The binder covers a patch of the target made of strands, with a bit of helix and some loop residues alongside. The target is the Defence against restriction A C-terminal domain-containing protein from Porcincola intestinalis, possibly just one domain of it, and the binder is a nanobody. All structures and binding effects described here are predicted by computation, and none is measured.

Target sequence: MNRYYSILRPVSISTFPDRIHITRFRNYDYQTEVPEIQRAAWGYFETPDKLTEQECYRYDLVEGAKRLEEDECD

Starting nanobody: QVQLQESGGGLVQPGGSLRLSCSASGSIRSVNLMGWYRQALGKQRELVANILPNGGTKYIDSVKGRFTISRDNAKNMVYLQMNSLKPEDTAVYFCNAYIEAASRGGEYTRYWGQGTQVTVSS

Here is the predicted structure of the unmutated complex.
Amino acid sequence: MNRYYSILRPVSISTFPDRIHITRFRNYDYQTEVPEIQRAAWGYFETPDKLTEQECYRYDLVEGAKRLEEDECD
Amino acid sequence: QVQLQESGGGLVQPGGSLRLSCSASGSIRSVNLMGWYRQALGKQRELVANILPNGGTKYIDSVKGRFTISRDNAKNMVYLQMNSLKPEDTAVYFCNAYIEAASRGGEYTRYWGQGTQVTVSS
């Protein structure tokens, strides 16, 4: 599972192209420092899809560390 | 636990109408984007329409002017009114929603219904 942090605005699922299959998302209450990307973000989403560098640039996303998908309850 | 349940599918003649309904049930704190997807035999599942909590909508071009998505936030329901149906609309229609379960504050997970068959044939 791939995680992408939204660095300029909260996650708005409907703004992403349909080919990006978002499985989870979270928005923080305010811009929050994220150590794994060494910058602040407004939230994140997760997808099995690998986004290109162009897609990350276009949507103001920074790729985080890979996530395991086997447990959704925590 | 959270579940989505569709209803309202069936067999209809070309030019006819159907109304699909979907209810979200379980331990739900909030519901974000809701929508309808469809999958025709031998094809990949495709978006049909989605709707934000504030009522903002998106449709694929092939259904614009014929299909209308709506939601009832108090009941956690989403609806798809399908008018002027064509044979190419024949598919299994799936309800979709991003739901914050009561046990998971802040995070939304994507849920799918089981699907309801819509068949448009003379």

Residues are numbered sequentially along each chain, not by an antibody scheme. At the start, Tyr108 and Arg110 in the binder's CDR3 loop form backbone-to-backbone hydrogen bonds with target Phe25 and Thr23, respectively, while Asn32 and Leu33 in CDR1 rest against target Phe25 and Ile13. Each mutant is made from, and compared with, the parent sequence, meaning the best design so far. All changes are in the binder.

Q: What happens when Arg104, in CDR3, changes to Ser?

A: The change is predicted to improve binding. Arg104 sits close to target Arg24, whereas Ser104 has no lasting contact with the target. Relief of repulsion between two positive charges is the likely benefit, even though framework Leu47 loses its contact with target Asp18. Ser104 is carried forward.

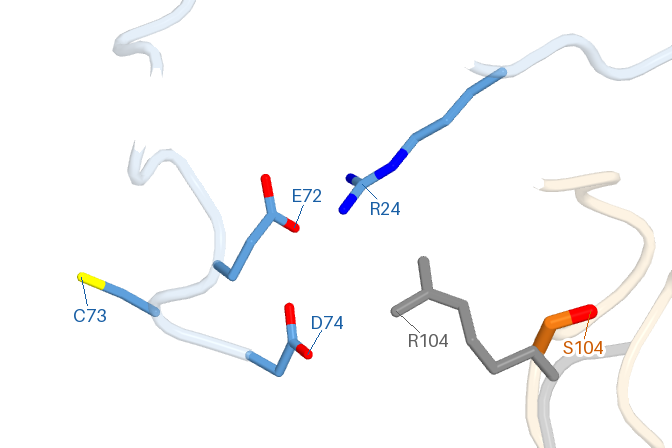
Arg104 to Ser, with the old side chain in gray, the new one in orange, and target Arg24, Glu72, Cys73 and Asp74 in blue. These views use one predicted model apiece and draw its polar contacts as dashes; the text counts only contacts that most of the models share.

Q: How does a mutant with Lys58 to Asn in CDR2 and Glu107 to Leu in CDR3 fare?

A: It is superior by the score. Neither residue at position 58 holds a contact with the target. Glu107 lies against target Arg24 and Arg26, with a salt bridge to Arg24 and a hydrogen bond to target Tyr44, but it is also near the negative target Glu46. Leu107 gives up the polar bonds and the repulsion while still lying against both arginines, whose hydrocarbon stems may suit it. Binder Leu47 also regains target Asp18. The two changes are not tested separately, and both enter the parent sequence.

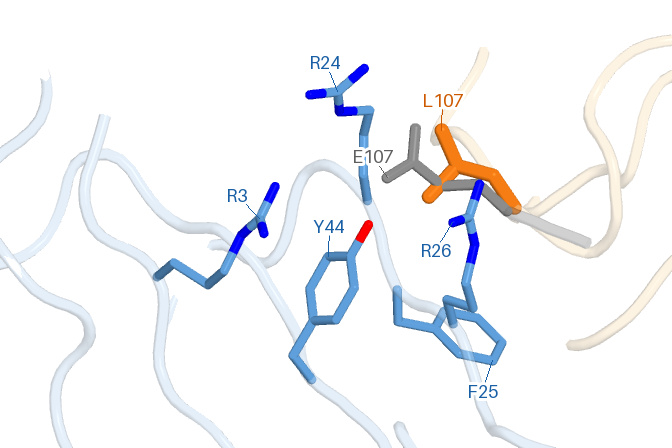
Glu107 to Leu, beside target Arg24, Arg26 and Tyr44.

Q: What is the effect of Leu107 to Gln?

A: It is predicted to weaken binding. Gln107 restores the hydrogen bond to target Tyr44 and still touches target Arg24, but leaves Arg26. This suggests that nonpolar contact across both arginines is worth more than that bond. Leu107 stays.

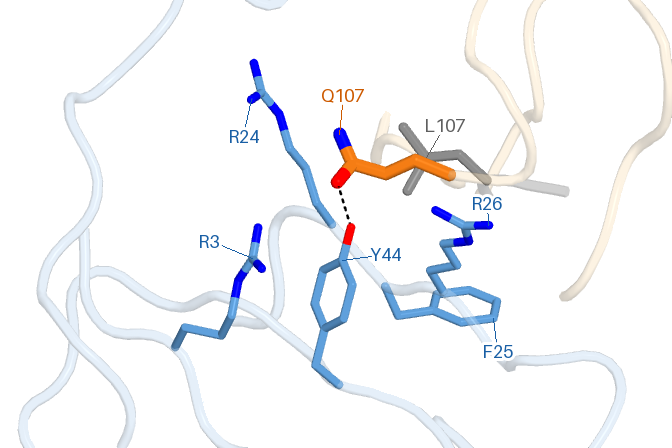
Leu107 to Gln, with target Arg24, Arg26 and Tyr44.

Q: What follows from Tyr98 to His with Thr109 to Ser, both in CDR3?

A: The mutant is far inferior by the score. In the parent sequence, Tyr98 rests on target Ile13, Ile22 and Phe25 and hydrogen-bonds to the Ile22 backbone, while Thr109 leans on target Arg24. The mutant cannot be placed reliably on the target, so its contacts are unknown. Two smaller, more polar side chains may cover this surface less well.

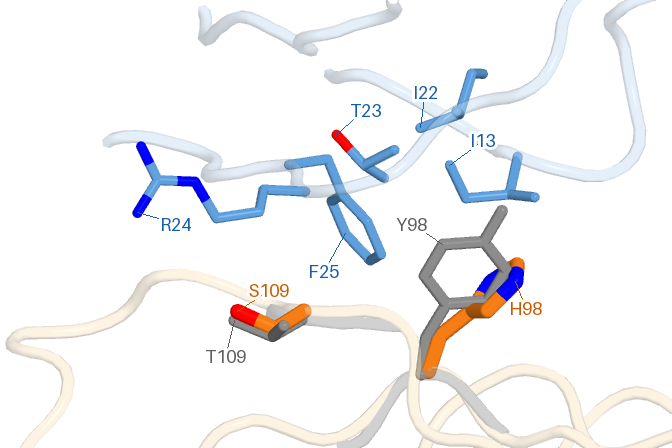
Tyr98 to His and Thr109 to Ser, laid onto the parent's pose near target Ile13, Ile22, Arg24 and Phe25.

Q: How does Asn32 to His, in CDR1, compare?

A: Predicted binding is essentially unchanged. His32 meets target Phe25 just as Asn32 does, and binder Leu107 adds a contact with target Tyr44. Neither the ring nor the added contact brings an evident gain, so Asn32 remains.

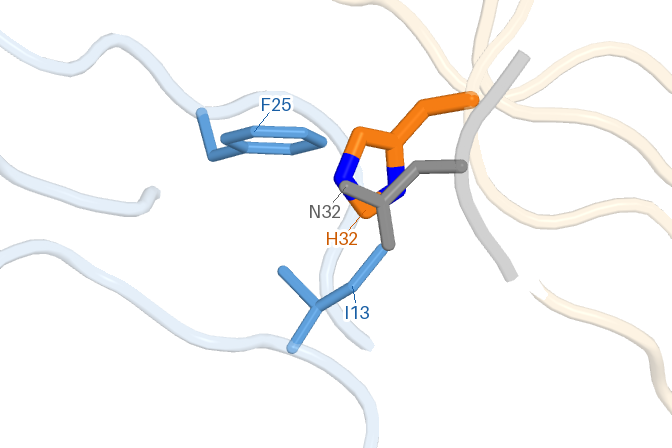
Asn32 to His, next to target Ile13 and Phe25.

Q: What comes of Ser104 to Lys together with Leu107 to Tyr?

A: The pair is predicted to impair binding greatly. Ser104 only grazes target Arg26, and Lys104 finds no stable partner. Tyr107 keeps target Arg24 but exchanges Arg26 for target Cys73. The restored positive charge, the loss of Arg26 or both could be responsible.

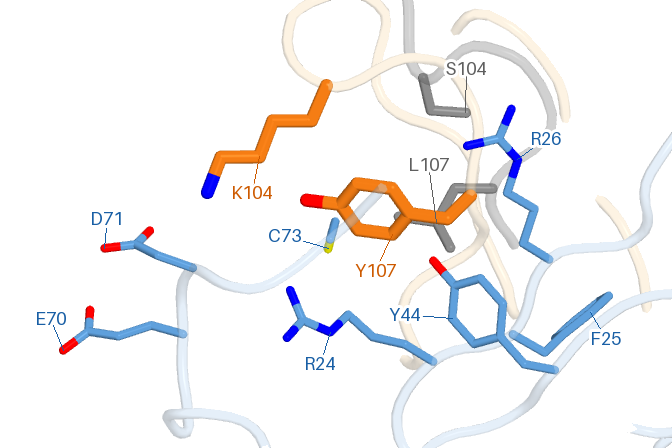
Ser104 to Lys and Leu107 to Tyr, with target Arg24, Arg26, Tyr44 and Cys73.

Q: What about Tyr98 to Trp with Leu107 to Tyr?

A: By the score, this mutant is far inferior. Trp98 keeps the three target partners of Tyr98 and adds target Thr23 and Arg24, but lacks the hydrogen bond to the target Ile22 backbone. Tyr107 touches and hydrogen-bonds to target Arg24 while leaving Arg26. Elsewhere, binder Arg110 loses its backbone bond to target Thr23, and binder Leu47 and Thr109 come away from target Asp18 and Arg24. The bulkier rings may disturb how the loop sits.

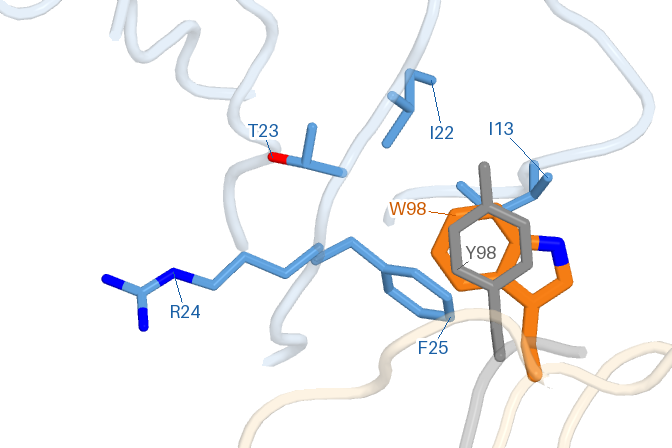
Tyr98 to Trp, among target Ile13, Ile22, Thr23, Arg24 and Phe25.

Q: How do Gly106 to Ser and Leu107 to Arg, neighbours in CDR3, affect the design?

A: They are predicted to weaken binding sharply. In the parent sequence, Gly106 brushes target Phe25 and Arg26, and Leu107 spans target Arg24 and Arg26. No trustworthy arrangement emerges for the mutant, so repulsion between Arg107 and those arginines is only a plausible guess.

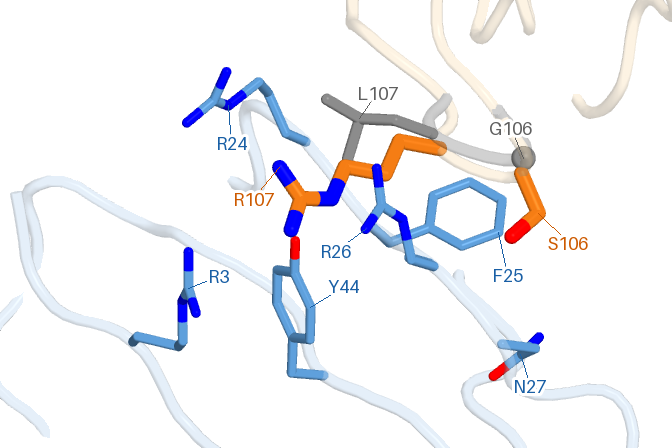
Gly106 to Ser and Leu107 to Arg, laid onto the parent's pose beside target Arg24, Phe25 and Arg26.

Q: What results from Tyr98 to Trp with Leu107 to Ile?

A: The result is far inferior by the score. Ile107 touches both target arginines, as Leu107 does. Trp98 again spreads onto target Thr23 and Arg24 without bonding to the Ile22 backbone. Binder Arg110 loses both its backbone bond and its packing with target Thr23, and binder Leu47 leaves target Asp18. The shared losses in the two Trp98 mutants cast suspicion on the larger ring, although neither tests it alone.

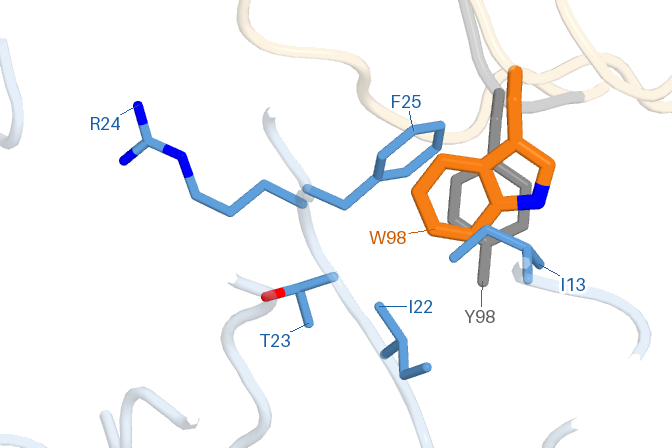
Tyr98 to Trp, facing target Ile13 and Ile22 through Phe25.

Q: What do Tyr108 to Ile and Arg110 to Tyr do in CDR3?

A: Together they are predicted to impair binding severely. Both new residues keep the backbone bonds and packing of the old ones, with target Phe25 and Thr23 respectively. Binder Asn32, however, loses target Phe25, and binder Leu47 loses target Asp18. The contacts at the changed positions do not explain so large a drop.

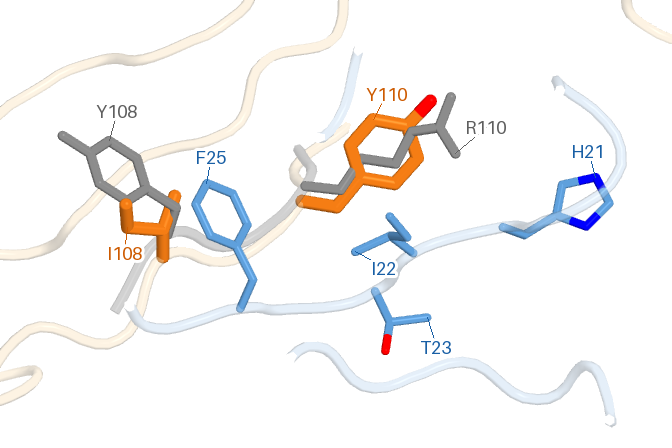
Tyr108 to Ile and Arg110 to Tyr, along target His21, Ile22, Thr23 and Phe25.

Q: How does Leu107 to Tyr with Arg110 to Tyr turn out?

A: It is far inferior by the score. The changes replace the leucine lying across target Arg24 and Arg26 and the arginine paired with target Thr23. The mutant's position on the target is too uncertain to show new contacts or to assign blame.

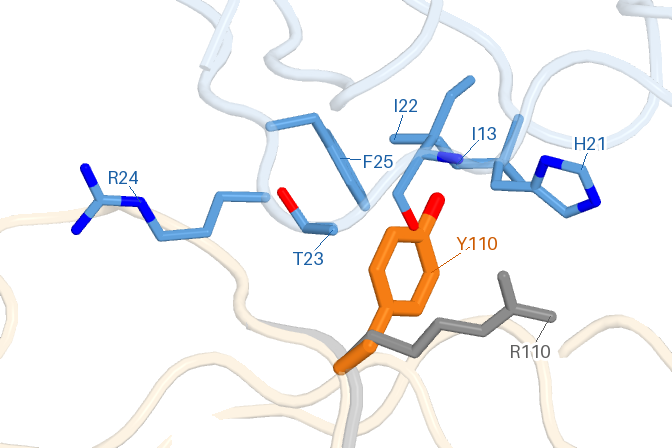
Arg110 to Tyr, laid onto the parent's pose near target His21, Ile22 and Thr23.

Q: What is the outcome of Gly106 to Glu with Tyr108 to Leu?

A: Binding is predicted to weaken greatly. In the parent sequence, Gly106 skims target Phe25 and Arg26, and Tyr108 lies against Phe25 while bonding to its backbone. The mutant has no dependable modelled placement. Losing the flexibility of glycine or the aromatic contact could each matter.

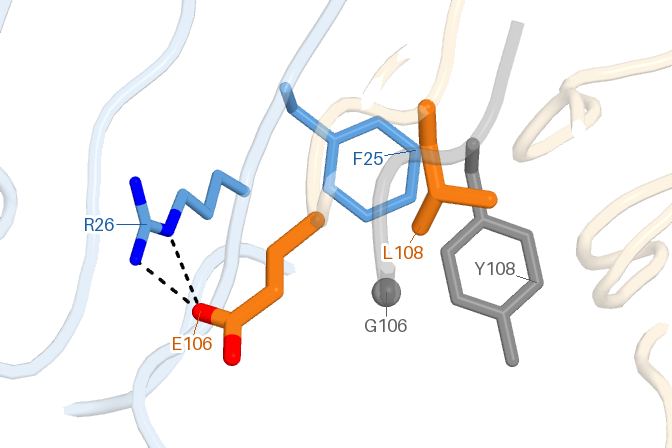
Gly106 to Glu and Tyr108 to Leu, with target Phe25 and Arg26.

Q: What happens with Leu33 to Pro in CDR1 and Ala101 to Leu in CDR3?

A: The mutant is inferior by the score. Pro33 touches target Ile13 as Leu33 does, and position 101 has no persistent target contact in either form. The contacts leave the result unexplained, though proline may constrain the backbone unfavorably.

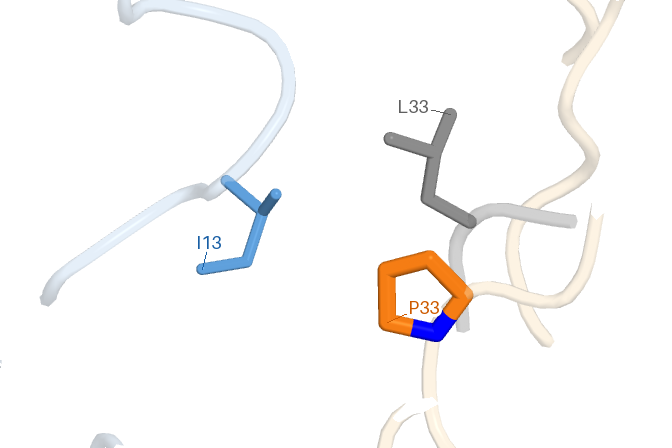
Leu33 to Pro, beside target Ile13.

Q: How does the design respond to Leu33 to Val with Tyr108 to Arg?

A: These changes are predicted to impair binding heavily. Leu33 and Tyr108 cover target Ile13 and Phe25, but the mutant's contacts cannot be read with confidence. A shorter side chain and a charged one may be poor partners for those hydrophobic residues.

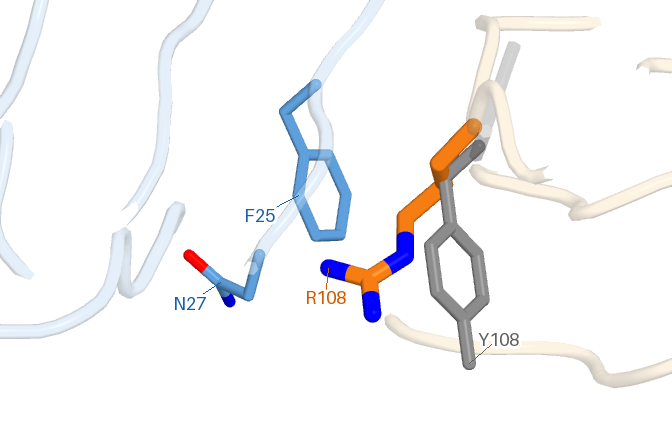
Tyr108 to Arg, laid onto the parent's pose next to target Phe25 and Asn27.

Q: What follows from Asn32 to Asp in CDR1 with Leu52 to Asp in CDR2?

A: The pair is predicted to strengthen binding. Asp32 keeps the contact with target Phe25. Leu52 only just reaches target Ser14, and Asp52 has no regular partner, so direct contacts do not account for the gain. Added negative charge may complement the arginine-bearing site, but neither change can be credited alone. Both join the parent sequence.

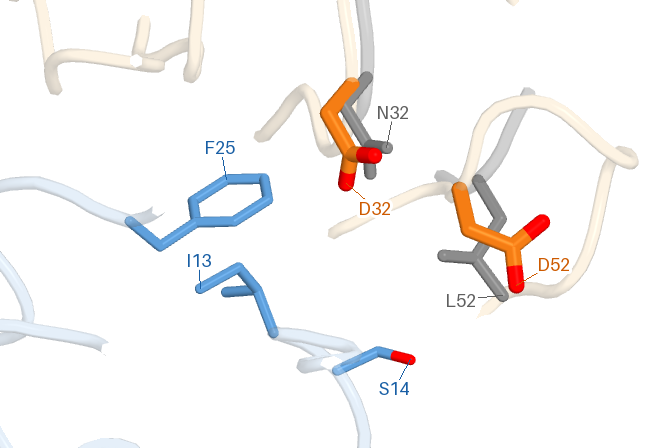
Asn32 to Asp and Leu52 to Asp, with target Ile13, Ser14 and Phe25.

Q: What does Tyr98 to Val do on its own?

A: It is inferior by the score. Val98 still touches target Ile13 and Phe25 but loses both the packing and the hydrogen bond at target Ile22. Binder Arg110 picks up a bond to that backbone and a contact with target His21, and binder Asp32 reaches target Ile13. These gains apparently cannot replace the reach and hydroxyl group of tyrosine, which stays.

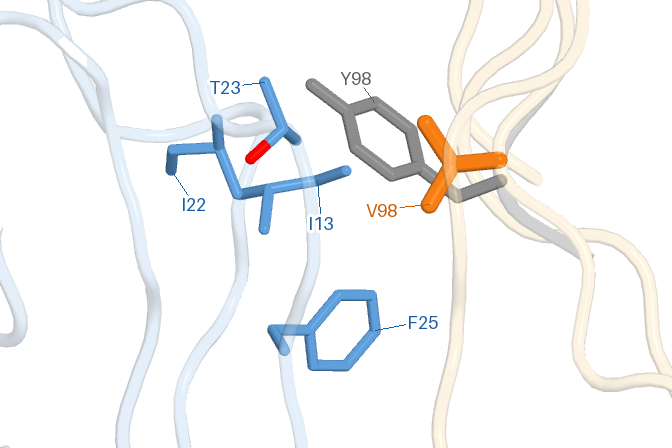
Tyr98 to Val, among target Ile13, Ile22, Thr23 and Phe25.

Q: How does Leu33 to Phe with Leu107 to Ser compare?

A: It is predicted to weaken binding by a wide margin. Phe33 touches target Ile13 and Ser14, as Leu33 does in the current parent sequence. Ser107 retains target Arg24 but not Arg26, and binder Thr109 also slips off Arg24. Thinner coverage of the arginines is a likely cost, though Phe33 may contribute.

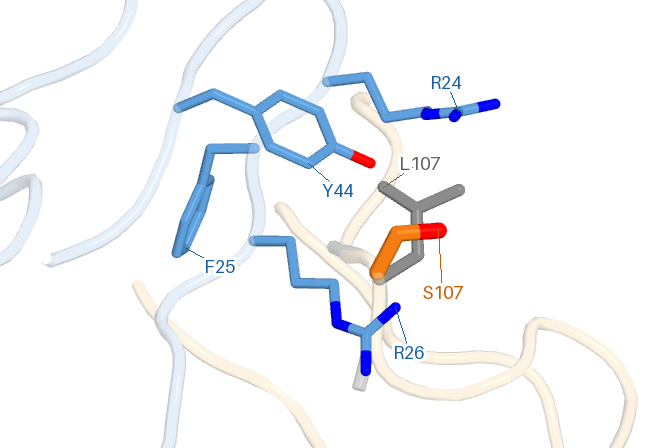
Leu107 to Ser, beside target Arg24, Arg26 and Tyr44.

Q: What comes of Asp32 to Leu with Leu33 to Ile?

A: The mutant is far inferior by the score. Leu32 keeps the contact with target Phe25, which binder Leu107 now also reaches, but Ile33 loses hold of target Ile13 and Ser14. Branching close to the backbone may fit poorly in this setting, and the lost negative charge could matter too.

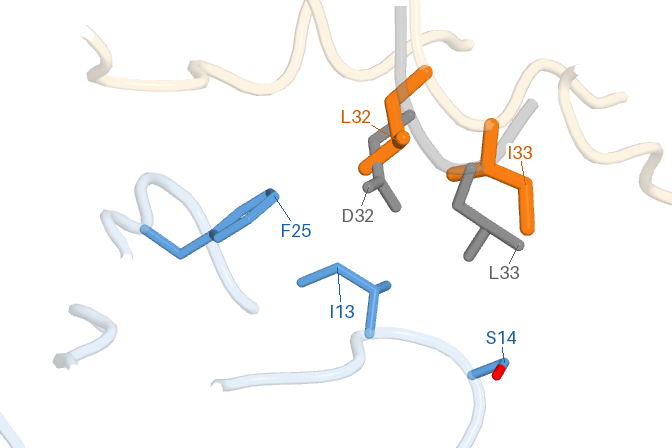
Asp32 to Leu and Leu33 to Ile, near target Ile13, Ser14 and Phe25.

Q: What is the effect of Leu33 to Thr with Gly106 to Ala?

A: The mutant is about level by the score. Thr33 keeps target Ile13 but not Ser14, and Ala106 brushes target Phe25 and Arg26 as lightly as glycine does. Threonine also branches close to the backbone, so that shape alone is unlikely to explain the Val33 and Ile33 mutants. The parent sequence is retained.

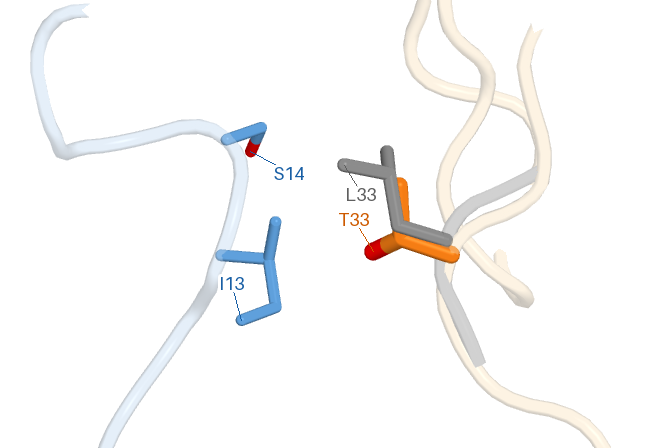
Leu33 to Thr, with target Ile13 and Ser14.

The best design overall carries Asn32 to Asp, Leu52 to Asp, Lys58 to Asn, Arg104 to Ser and Glu107 to Leu. It is far superior to the start by the score, and its interface is predicted with confidence.

Final nanobody: QVQLQESGGGLVQPGGSLRLSCSASGSIRSVDLMGWYRQALGKQRELVANIDPNGGTNYIDSVKGRFTISRDNAKNMVYLQMNSLKPEDTAVYFCNAYIEAASSGGLYTRYWGQGTQVTVSS

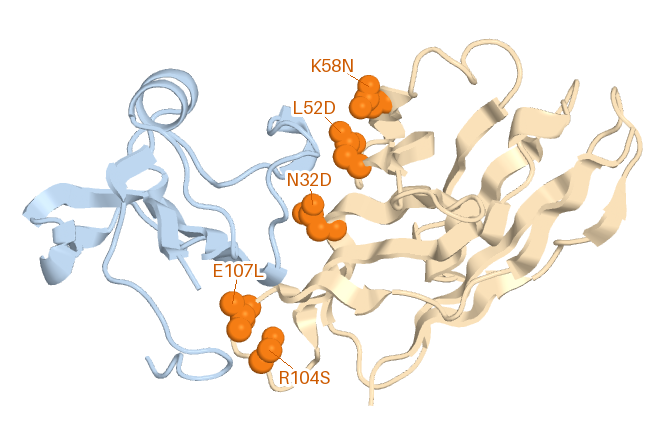
The whole final complex, with the target in pale blue, the binder in pale orange and the side chains that differ from the start as orange spheres.

The predictions favor a binder whose CDR3 pairs with the target strand from Thr23 to Phe25, through the backbones of Tyr108 and Arg110, with Thr109 against target Arg24. At binder position 98 they favor tyrosine, which covers target Ile13, Ile22 and Phe25 and also bonds to the Ile22 backbone. At position 107 they favor leucine, a nonpolar side chain that spans target Arg24 and Arg26. Single changes support both preferences.

Around this core, binder Asp32 meets target Phe25, and Leu33 covers target Ile13 and Ser14, with Thr33 tolerated alongside Ala106. Framework Tyr37 and Leu47 contact target Asp18, and Tyr37 also hydrogen-bonds to it. Binder position 104 is favored as a small, neutral residue, and positions 32 and 52 as a pair of aspartates.

The predictions argue against positive charge near the target arginines, against shrinking Tyr98, and against trading the packing of Leu107 for a hydrogen bond. Tryptophan at 98, tyrosine at 107 and replacements of Tyr108 or Arg110 also look unfavorable, though that evidence comes only from paired changes.